The target is the coenzyme Q-binding protein COQ10 START domain-containing protein of a Pseudomonadota bacterium: MQRLWVVLAALAFTATASEVKQASIQFVGKSYHYRFNLEIHAPVEAVRKVVTDYDNLDRINDDIVQSDVLERYDERRLRRRMWLKHCVFVFCFDLYFVEDVEHFDDGTITTTVVPELSNFRRGYSNWRIESISATTTRITVEAEQEPAFWIPPVIGPFIFKRAFLKEVRESGINIEREANRATPE

The starting design is a 67-residue minibinder: NVTLDTIRRAFAFKKDAMKKFAERELKKHGPTEETFAYIEDRAKRKDPKFGEIFAEMKEELKEQAAQ

Computed backbone of the complex, before any changes:
Amino acid sequence: MQRLWVVLAALAFTATASEVKQASIQFVGKSYHYRFNLEIHAPVEAVRKVVTDYDNLDRINDDIVQSDVLERYDERRLRRRMWLKHCVFVFCFDLYFVEDVEHFDDGTITTTVVPELSNFRRGYSNWRIESISATTTRITVEAEQEPAFWIPPVIGPFIFKRAFLKEVRESGINIEREANRATPE
Amino acid sequence: NVTLDTIRRAFAFKKDAMKKFAERELKKHGPTEETFAYIEDRAKRKDPKFGEIFAEMKEELKEQAAQ
Repeated sequence: MQRLWVVLAALAFTATASEVKQASIQFVGKSYHYRFNLEIHAPVEAVRKVVTDYDNLDRINDDIVQSDVLERYDERRLRRRMWLKHCVFVFCFDLYFVEDVEHFDDGTITTTVVPELSNFRRGYSNWRIESISATTTRITVEAEQEPAFWIPPVIGPFIFKRAFLKEVRESGINIEREANRATPE
Repeated sequence: NVTLDTIRRAFAFKKDAMKKFAERELKKHGPTEETFAYIEDRAKRKDPKFGEIFAEMKEELKEQAAQ
């Protein structure tokens, strides 16, 4: 029986990973604007389920300490809470915010920061989750946020940029893993 | 500038987030010693202060789970 060699060789050469197509963050005054574009090797329905599972988003990103739904207003609108930590060495920023989330018929999702419940003065994001093919999904995110805490010059933007790039890569990998962990239809 | 109010609001946010997480785990897995240990262990791994927050609310959560 020589079947063990064939199985090992196939696994070594068939690994497919999510791809970061674009990722950038720019600091302007007291705000930062970021955008990223991911291609996920999973069907759009599976990907959407993972990224809209707001109570369990910590499974896709280690920087997420806690994520949960505070209230559902209707089938399209909810309020969610997020607590993240961005750390480089011993320097950490705690980010905690509440957002109003709206789902649109075209698959677009928007979020708007509730400043009185957050350490951000304002924030907005736009998420688009689109099928490229039966087995591949594109996620496009654009966001702008203004922290209500001081970001020290030089070291602060460095910490945020490093955390952002790590989060985008990690999220792409983990979204693909979680979307494919669901039993194949 | 850091103020006492800023610190107080951050702590309240984190405490409520921890409480909500714990309530979901207790509902999902039941109020067993294993579930409480899991919640505490995860809290400590994510943030050292998170473990302290859980310790402060643990008796309340046990009382609620007994209902």

The site lies mostly on target strands and neighbouring loops. Target Val65, Trp83 and Tyr96 offer a largely nonpolar surface for binder Ala10, Phe13 and Phe50. Around it, charges pair up: binder Lys14, Arg24 and Arg42 meet target aspartates, while binder Asp16 and Asp47 meet target Arg81 and Lys85. All structures and effects on binding here are computed estimates, not measurements. Each trial alters the best design so far, called the incumbent.

Trial 1 makes the change Asn1His. Against the target, this form is predicted to perform far worse than the starting design. Binder Asn1 sits at the amino terminus with no steady target contact, yet with histidine there the binder cannot be placed reliably. The contacts do not explain the loss, and the change is dropped.

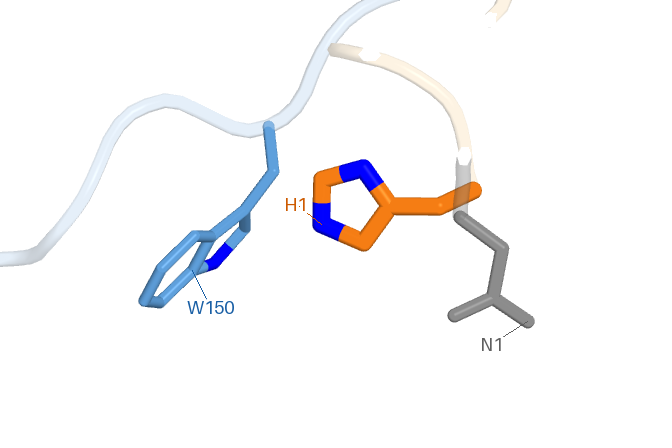
Asn1His overlaid on the earlier pose near target Trp150, with the old side chain gray, the new one orange and the target blue. In every panel, a dashed line is a polar contact in that particular model; a bond that most other predictions lack is treated as absent in the text.

In trial 2, should the binder carry Phe11Lys, its predicted affinity rises. Neither side chain at this helix 1 position keeps contact with the target, although binder Phe50 now also rests against target Gln66. Any benefit seems indirect, perhaps because lysine suits solvent better than an aromatic ring does. This design becomes the incumbent.

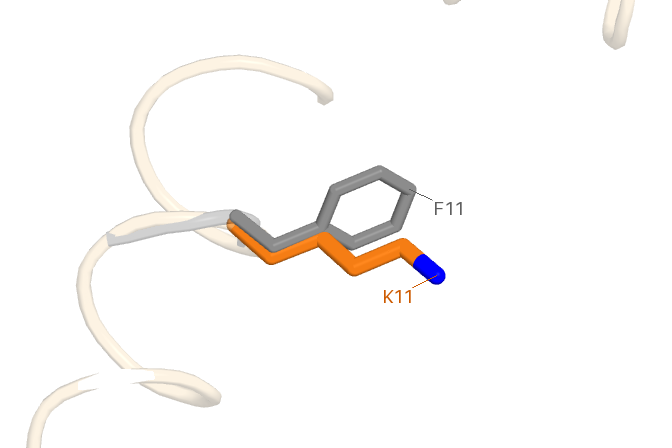
Phe11Lys, with no target residue near enough to draw.

With the incumbent as the baseline, Asn1His + Glu60Gln in trial 3 leaves modelled affinity about level. Binder Asn1 now grazes target Trp150, a contact histidine gives up, while position 60 in helix 3 has no steady partner in either form. Histidine is thus not harmful in every context, but neither change is kept.

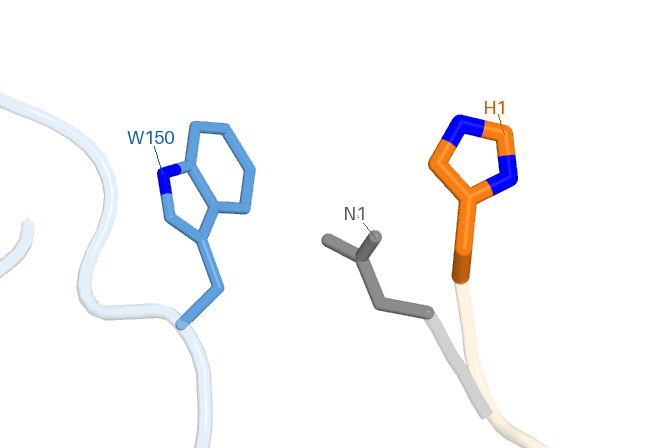
Asn1His beside target Trp150.

Consider Ala10Ile + Arg24Lys, trial 4. The pair greatly hurts predicted binding and is discarded. In helix 1, binder Ala10 lies against target Tyr96, and binder Arg24 holds target Asp55 through a salt bridge and a hydrogen bond to its backbone. The variant has no dependable placement, and this trial alone cannot divide the blame.

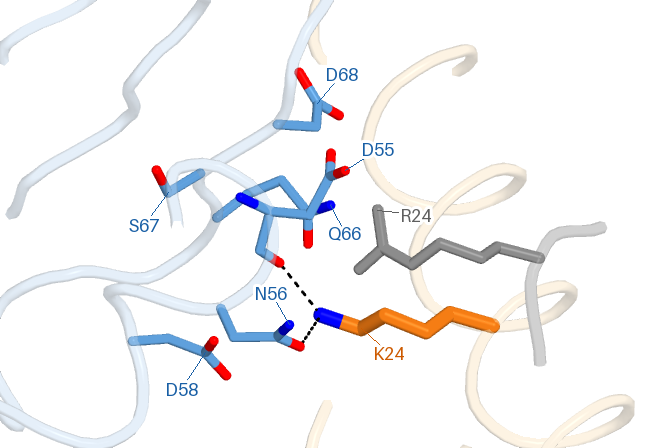
Arg24Lys among target Asp55, Asp58, Gln66 and Asp68.

In trial 5, the Asn1His + Arg9Glu + Arg24Met form is computed to perform far worse than the incumbent, which stays. Binder Arg9, in helix 1, hydrogen bonds to the backbone of target Glu116, a bond glutamate's side chain cannot donate. Methionine at binder position 24 offers length but no charge for target Asp55. Either loss might explain why no clear binding arrangement emerges.

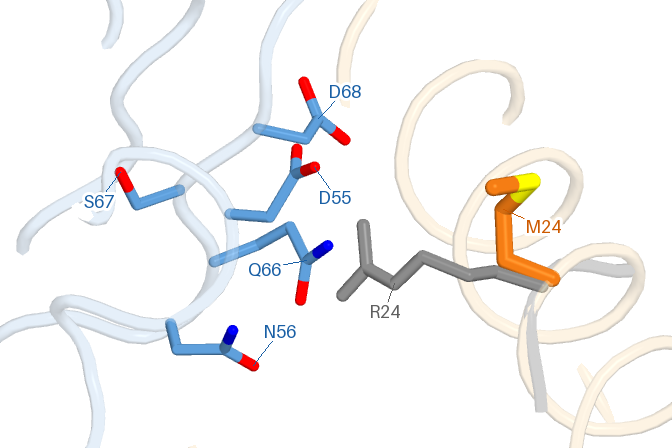
Arg24Met overlaid on the earlier pose, near target Asp55 and Asp68.

Should the binder carry Arg9Leu + Ala17Arg, as in trial 6, its expected affinity falls sharply. Leucine cannot supply the hydrogen bond to target Glu116. Binder Ala17, in helix 1, fits against target Gln66 and Arg81, where a long, positive side chain plausibly brings both crowding and repulsion. The variant's placement is uncertain, and neither change is retained.

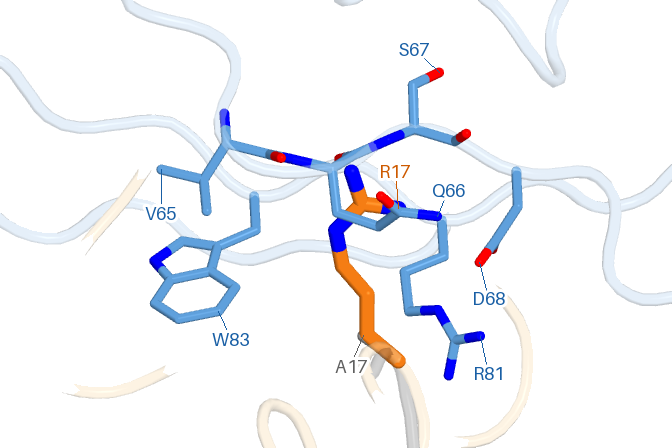
Ala17Arg overlaid on the earlier pose, near target Gln66, Arg81 and Trp83.

Relative to the incumbent, Lys14Arg + Lys20Met + Lys46Tyr in trial 7 greatly lowers predicted affinity and is set aside. Binder Lys14 lies on target Trp83 and pairs with target Asp94, whereas binder Lys20 only brushes the surface. Binder Lys46, in helix 2, hydrogen bonds to the backbone of target Asp58 and Ile64. A rigid tyrosine may reach those groups poorly, but with combined changes and no reliable complex, the cause remains open.

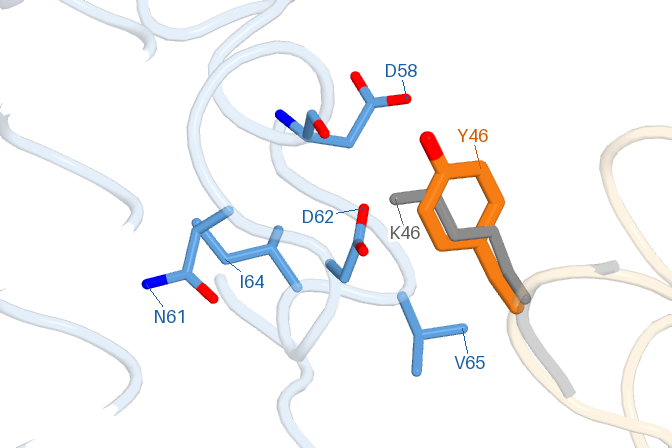
Lys46Tyr overlaid on the earlier pose, near target Asp58, Ile64 and Val65.

Trial 8 takes Arg24Lys alone. It hurts modelled binding, so arginine stays. Lysine preserves the positive charge facing target Asp55, yet the binder no longer settles convincingly on the site. Charge alone therefore seems insufficient: arginine reaches farther, and its flat guanidinium group can engage a carboxylate and a backbone oxygen together.

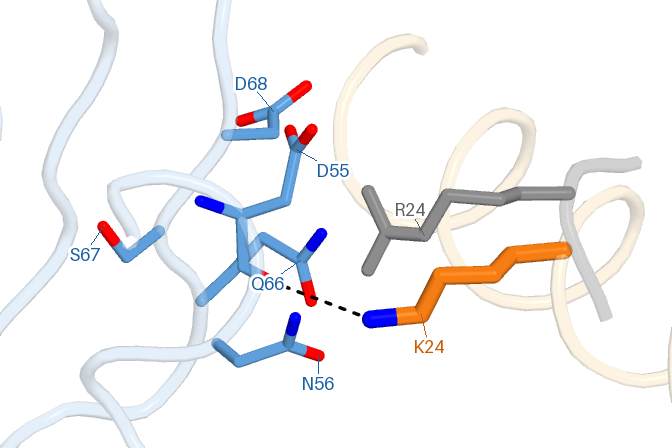
Arg24Lys with target Asp55, Asn56 and Asp68.

Against the target, the Lys27Ala form of trial 9 is predicted to perform on a par with the incumbent. Neither residue at this helix 1 position makes a lasting target contact, which suggests that this positive charge is dispensable. The change is not carried forward.

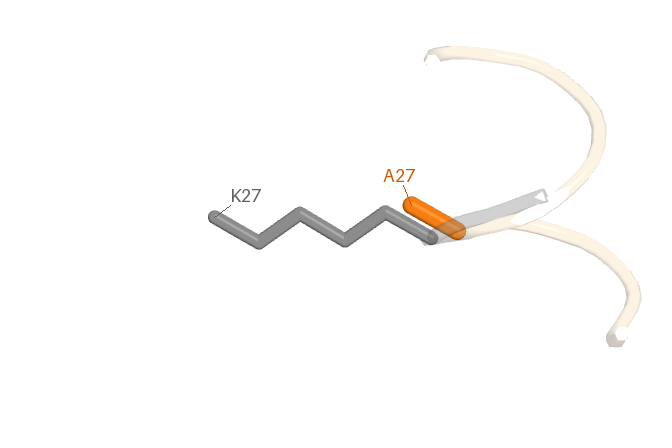
Lys27Ala, with no target residue within drawing range.

If the binder carries Lys14Leu + Arg24Ala, as in trial 10, its computed affinity drops steeply. The original side chains form salt bridges with target Asp94 and Asp55, respectively. Leucine might still cover target Trp83, but neither replacement can pair with an acid. No trustworthy placement results, and the incumbent stands.

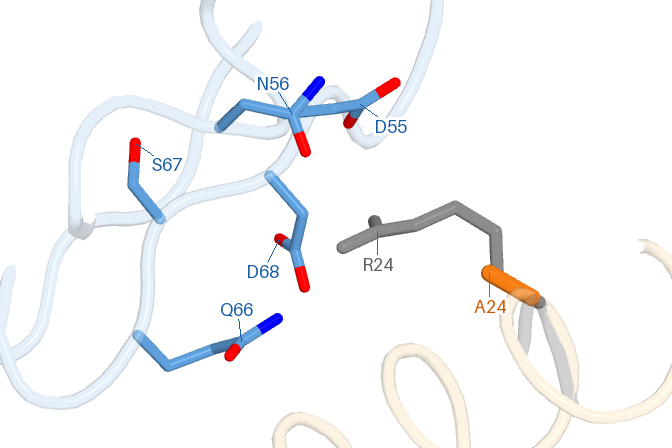
Arg24Ala overlaid on the earlier pose, near target Asp55 and Asp68.

With the incumbent as the baseline, Asn1His + Arg9Glu + Lys49Glu in trial 11 greatly raises predicted affinity. None of the new side chains holds a steady target contact, nor does the replaced Lys49 in helix 3. The binder gives up Arg9's hydrogen bond, Phe13's contact with target Phe97 and Lys14's salt bridge with target Asp94.

In exchange, its amino-terminal segment engages the target: binder Val2 forms a backbone-to-backbone hydrogen bond with target Glu116, and binder Thr3 nestles against target Pro115 and Arg121. Removing binder Arg9 may free that target loop for a new partner, though no change can be credited alone. All three enter the incumbent. Two of them also appear in trial 5, which casts suspicion on Arg24Met there.

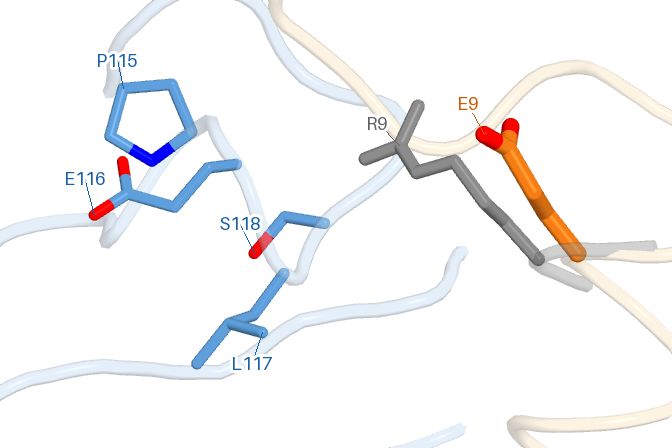
Arg9Glu with target Pro115, Glu116, Leu117 and Ser118.

Now take Ala10Ile + Lys20Asp, trial 12. The pair helps predicted binding and is carried forward. Isoleucine keeps alanine's contact with target Tyr96 and offers more nonpolar surface. In helix 1, binder Lys20 lies against target Asp68, while the aspartate replacing it forms a salt bridge with target Arg81. Binder Asp16 loses its own bridge to that arginine, and binder Arg24 its hydrogen bond to the target backbone. Either change may supply the gain.

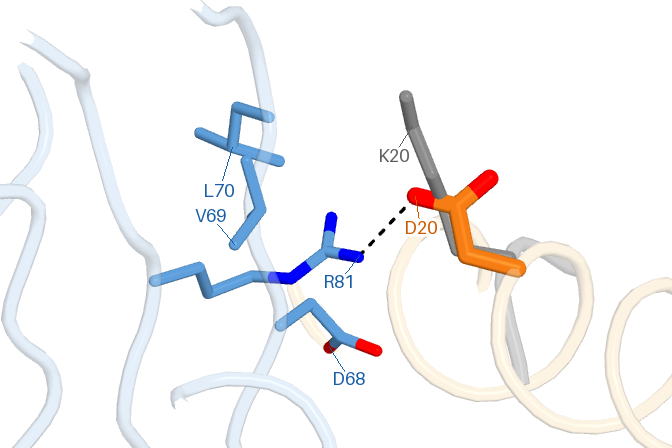
Lys20Asp with target Asp68, Leu70 and Arg81.

In trial 13, the Leu4Tyr form is modelled to perform far worse than the incumbent and is rejected. Binder Leu4, in the amino-terminal loop, tucks against target Tyr96, Leu117 and Ser118 and bonds backbone to backbone with that serine. Tyrosine makes no steady contact, and binder Val2 and Thr3 also lose their hold on target Glu116, Pro115 and Arg121. The larger ring probably fits poorly and dislodges the whole segment.

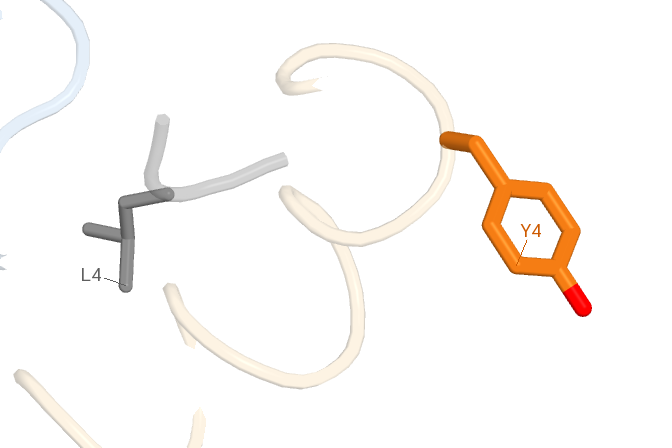
Leu4Tyr, with the old binder overlaid on the new pose and no target residue close enough to draw.

Should the binder carry Ile10Val + Arg24Glu, as in trial 14, its predicted affinity falls a long way. Valine trims the side chain touching target Tyr96. Glutamate puts a negative charge where arginine now bridges target Asp55 and Asp68, so repulsion is a likely contributor, though not an isolated one. The complex is poorly defined, and both changes are dropped.

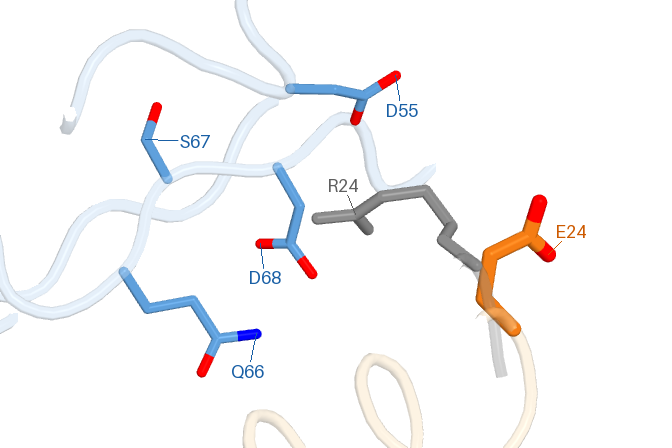
Arg24Glu with target Asp55, Gln66 and Asp68.

Compared with the incumbent, Ile10Lys in trial 15 keeps computed affinity near baseline. Lysine still lies against target Tyr96, presumably through its hydrocarbon stem, although binder Val2 loses its backbone bond to target Glu116. Alanine, isoleucine and lysine all reach this ring, so the position appears tolerant. Isoleucine stays.

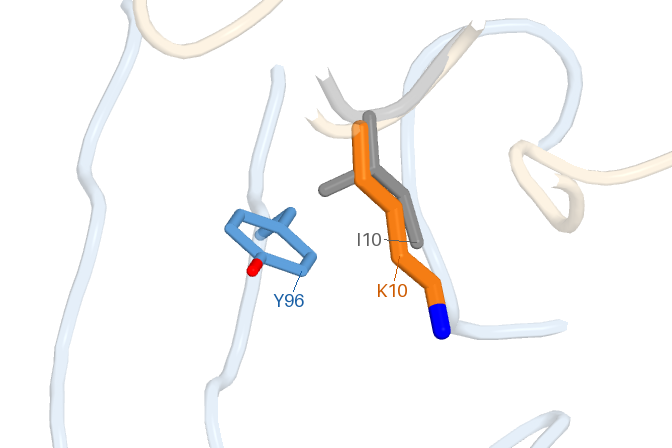
Ile10Lys beside target Tyr96.

Trial 16 concerns Arg24Lys + Lys46Gln + Asp47Ser. The set badly hurts expected binding and is not kept. Binder Lys46 hydrogen bonds to the backbone of target Asp62 and Ile64. Binder Asp47, in the following loop, touches target Trp83 and pairs with target Lys85, but also sits near the like charge of target Asp94. Serine would remove repulsion and salt bridge alike. The variant cannot be placed with confidence, and since Arg24Lys is unfavorable alone, the other changes are hard to judge.

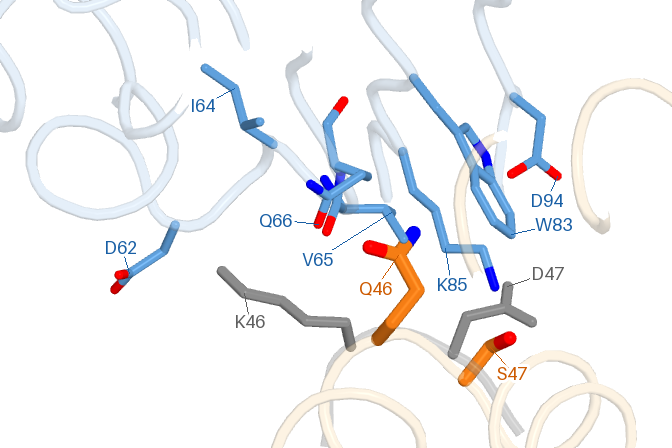
Lys46Gln + Asp47Ser overlaid on the earlier pose, near target Asp62, Ile64, Trp83, Lys85 and Asp94.

Against the target, the Phe13Tyr form of trial 17 is predicted to perform far worse than the incumbent. Binder Phe13, in helix 1, sits among target Arg81, Trp83 and Tyr96. Tyrosine adds only a hydroxyl, yet no convincing complex forms, perhaps because that group finds neither room nor a hydrogen-bond partner. Phenylalanine remains.

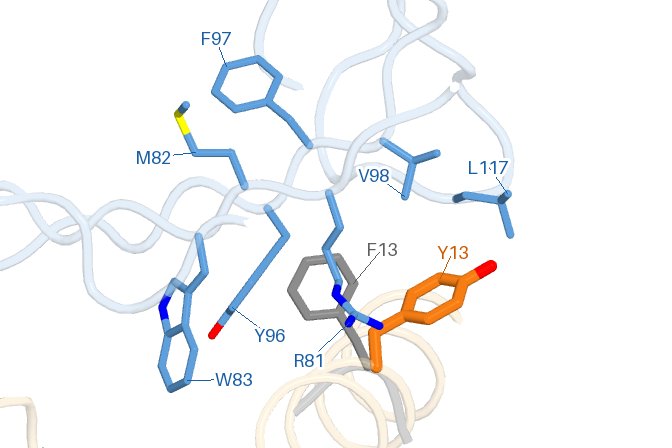
Phe13Tyr overlaid on the earlier pose, among target Arg81, Trp83 and Tyr96.

The best design overall comes from trial 12 and is predicted to bind far better than the start, with a confidently modelled interface. It carries Asn1His + Arg9Glu + Ala10Ile + Phe11Lys + Lys20Asp + Lys49Glu: HVTLDTIREIKAFKKDAMKDFAERELKKHGPTEETFAYIEDRAKRKDPEFGEIFAEMKEELKEQAAQ

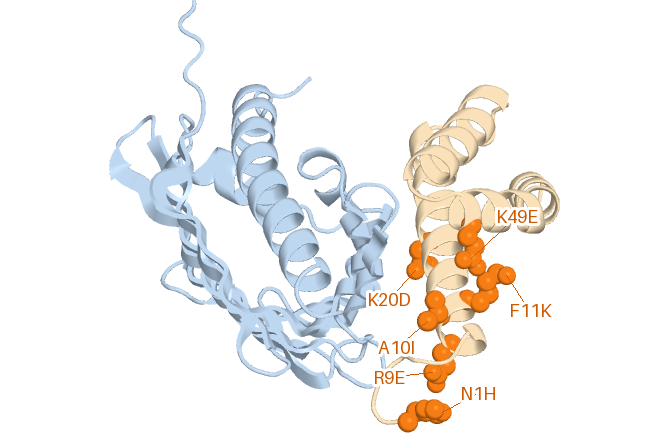
The final complex, with the target pale blue, the binder pale orange and side chains that differ from the start as orange spheres.

For this target, the predictions favor a nonpolar center ringed by matched charges. Binder Phe13 and Phe50, helped by Lys14, cover target Val65, Trp83 and Tyr96, while binder position 10 accepts several side chains with hydrocarbon surface. Leucine at binder position 4 appears to anchor the amino-terminal backbone along target Glu116 to Ser118.

At the rim, they favor arginine at binder position 24, facing target Asp55 and Asp68, and an acid facing target Arg81. Binder Arg42, Lys46 and Asp47 serve target Asp58, the nearby backbone and target Lys85, respectively, though none is tested alone. The predictions argue against tyrosine at binder positions 4 and 13, against every replacement tried for Arg24 and, less certainly, against a bulky positive residue at position 17. Positions with little target contact also deserve attention, since changes there can accompany new contacts elsewhere.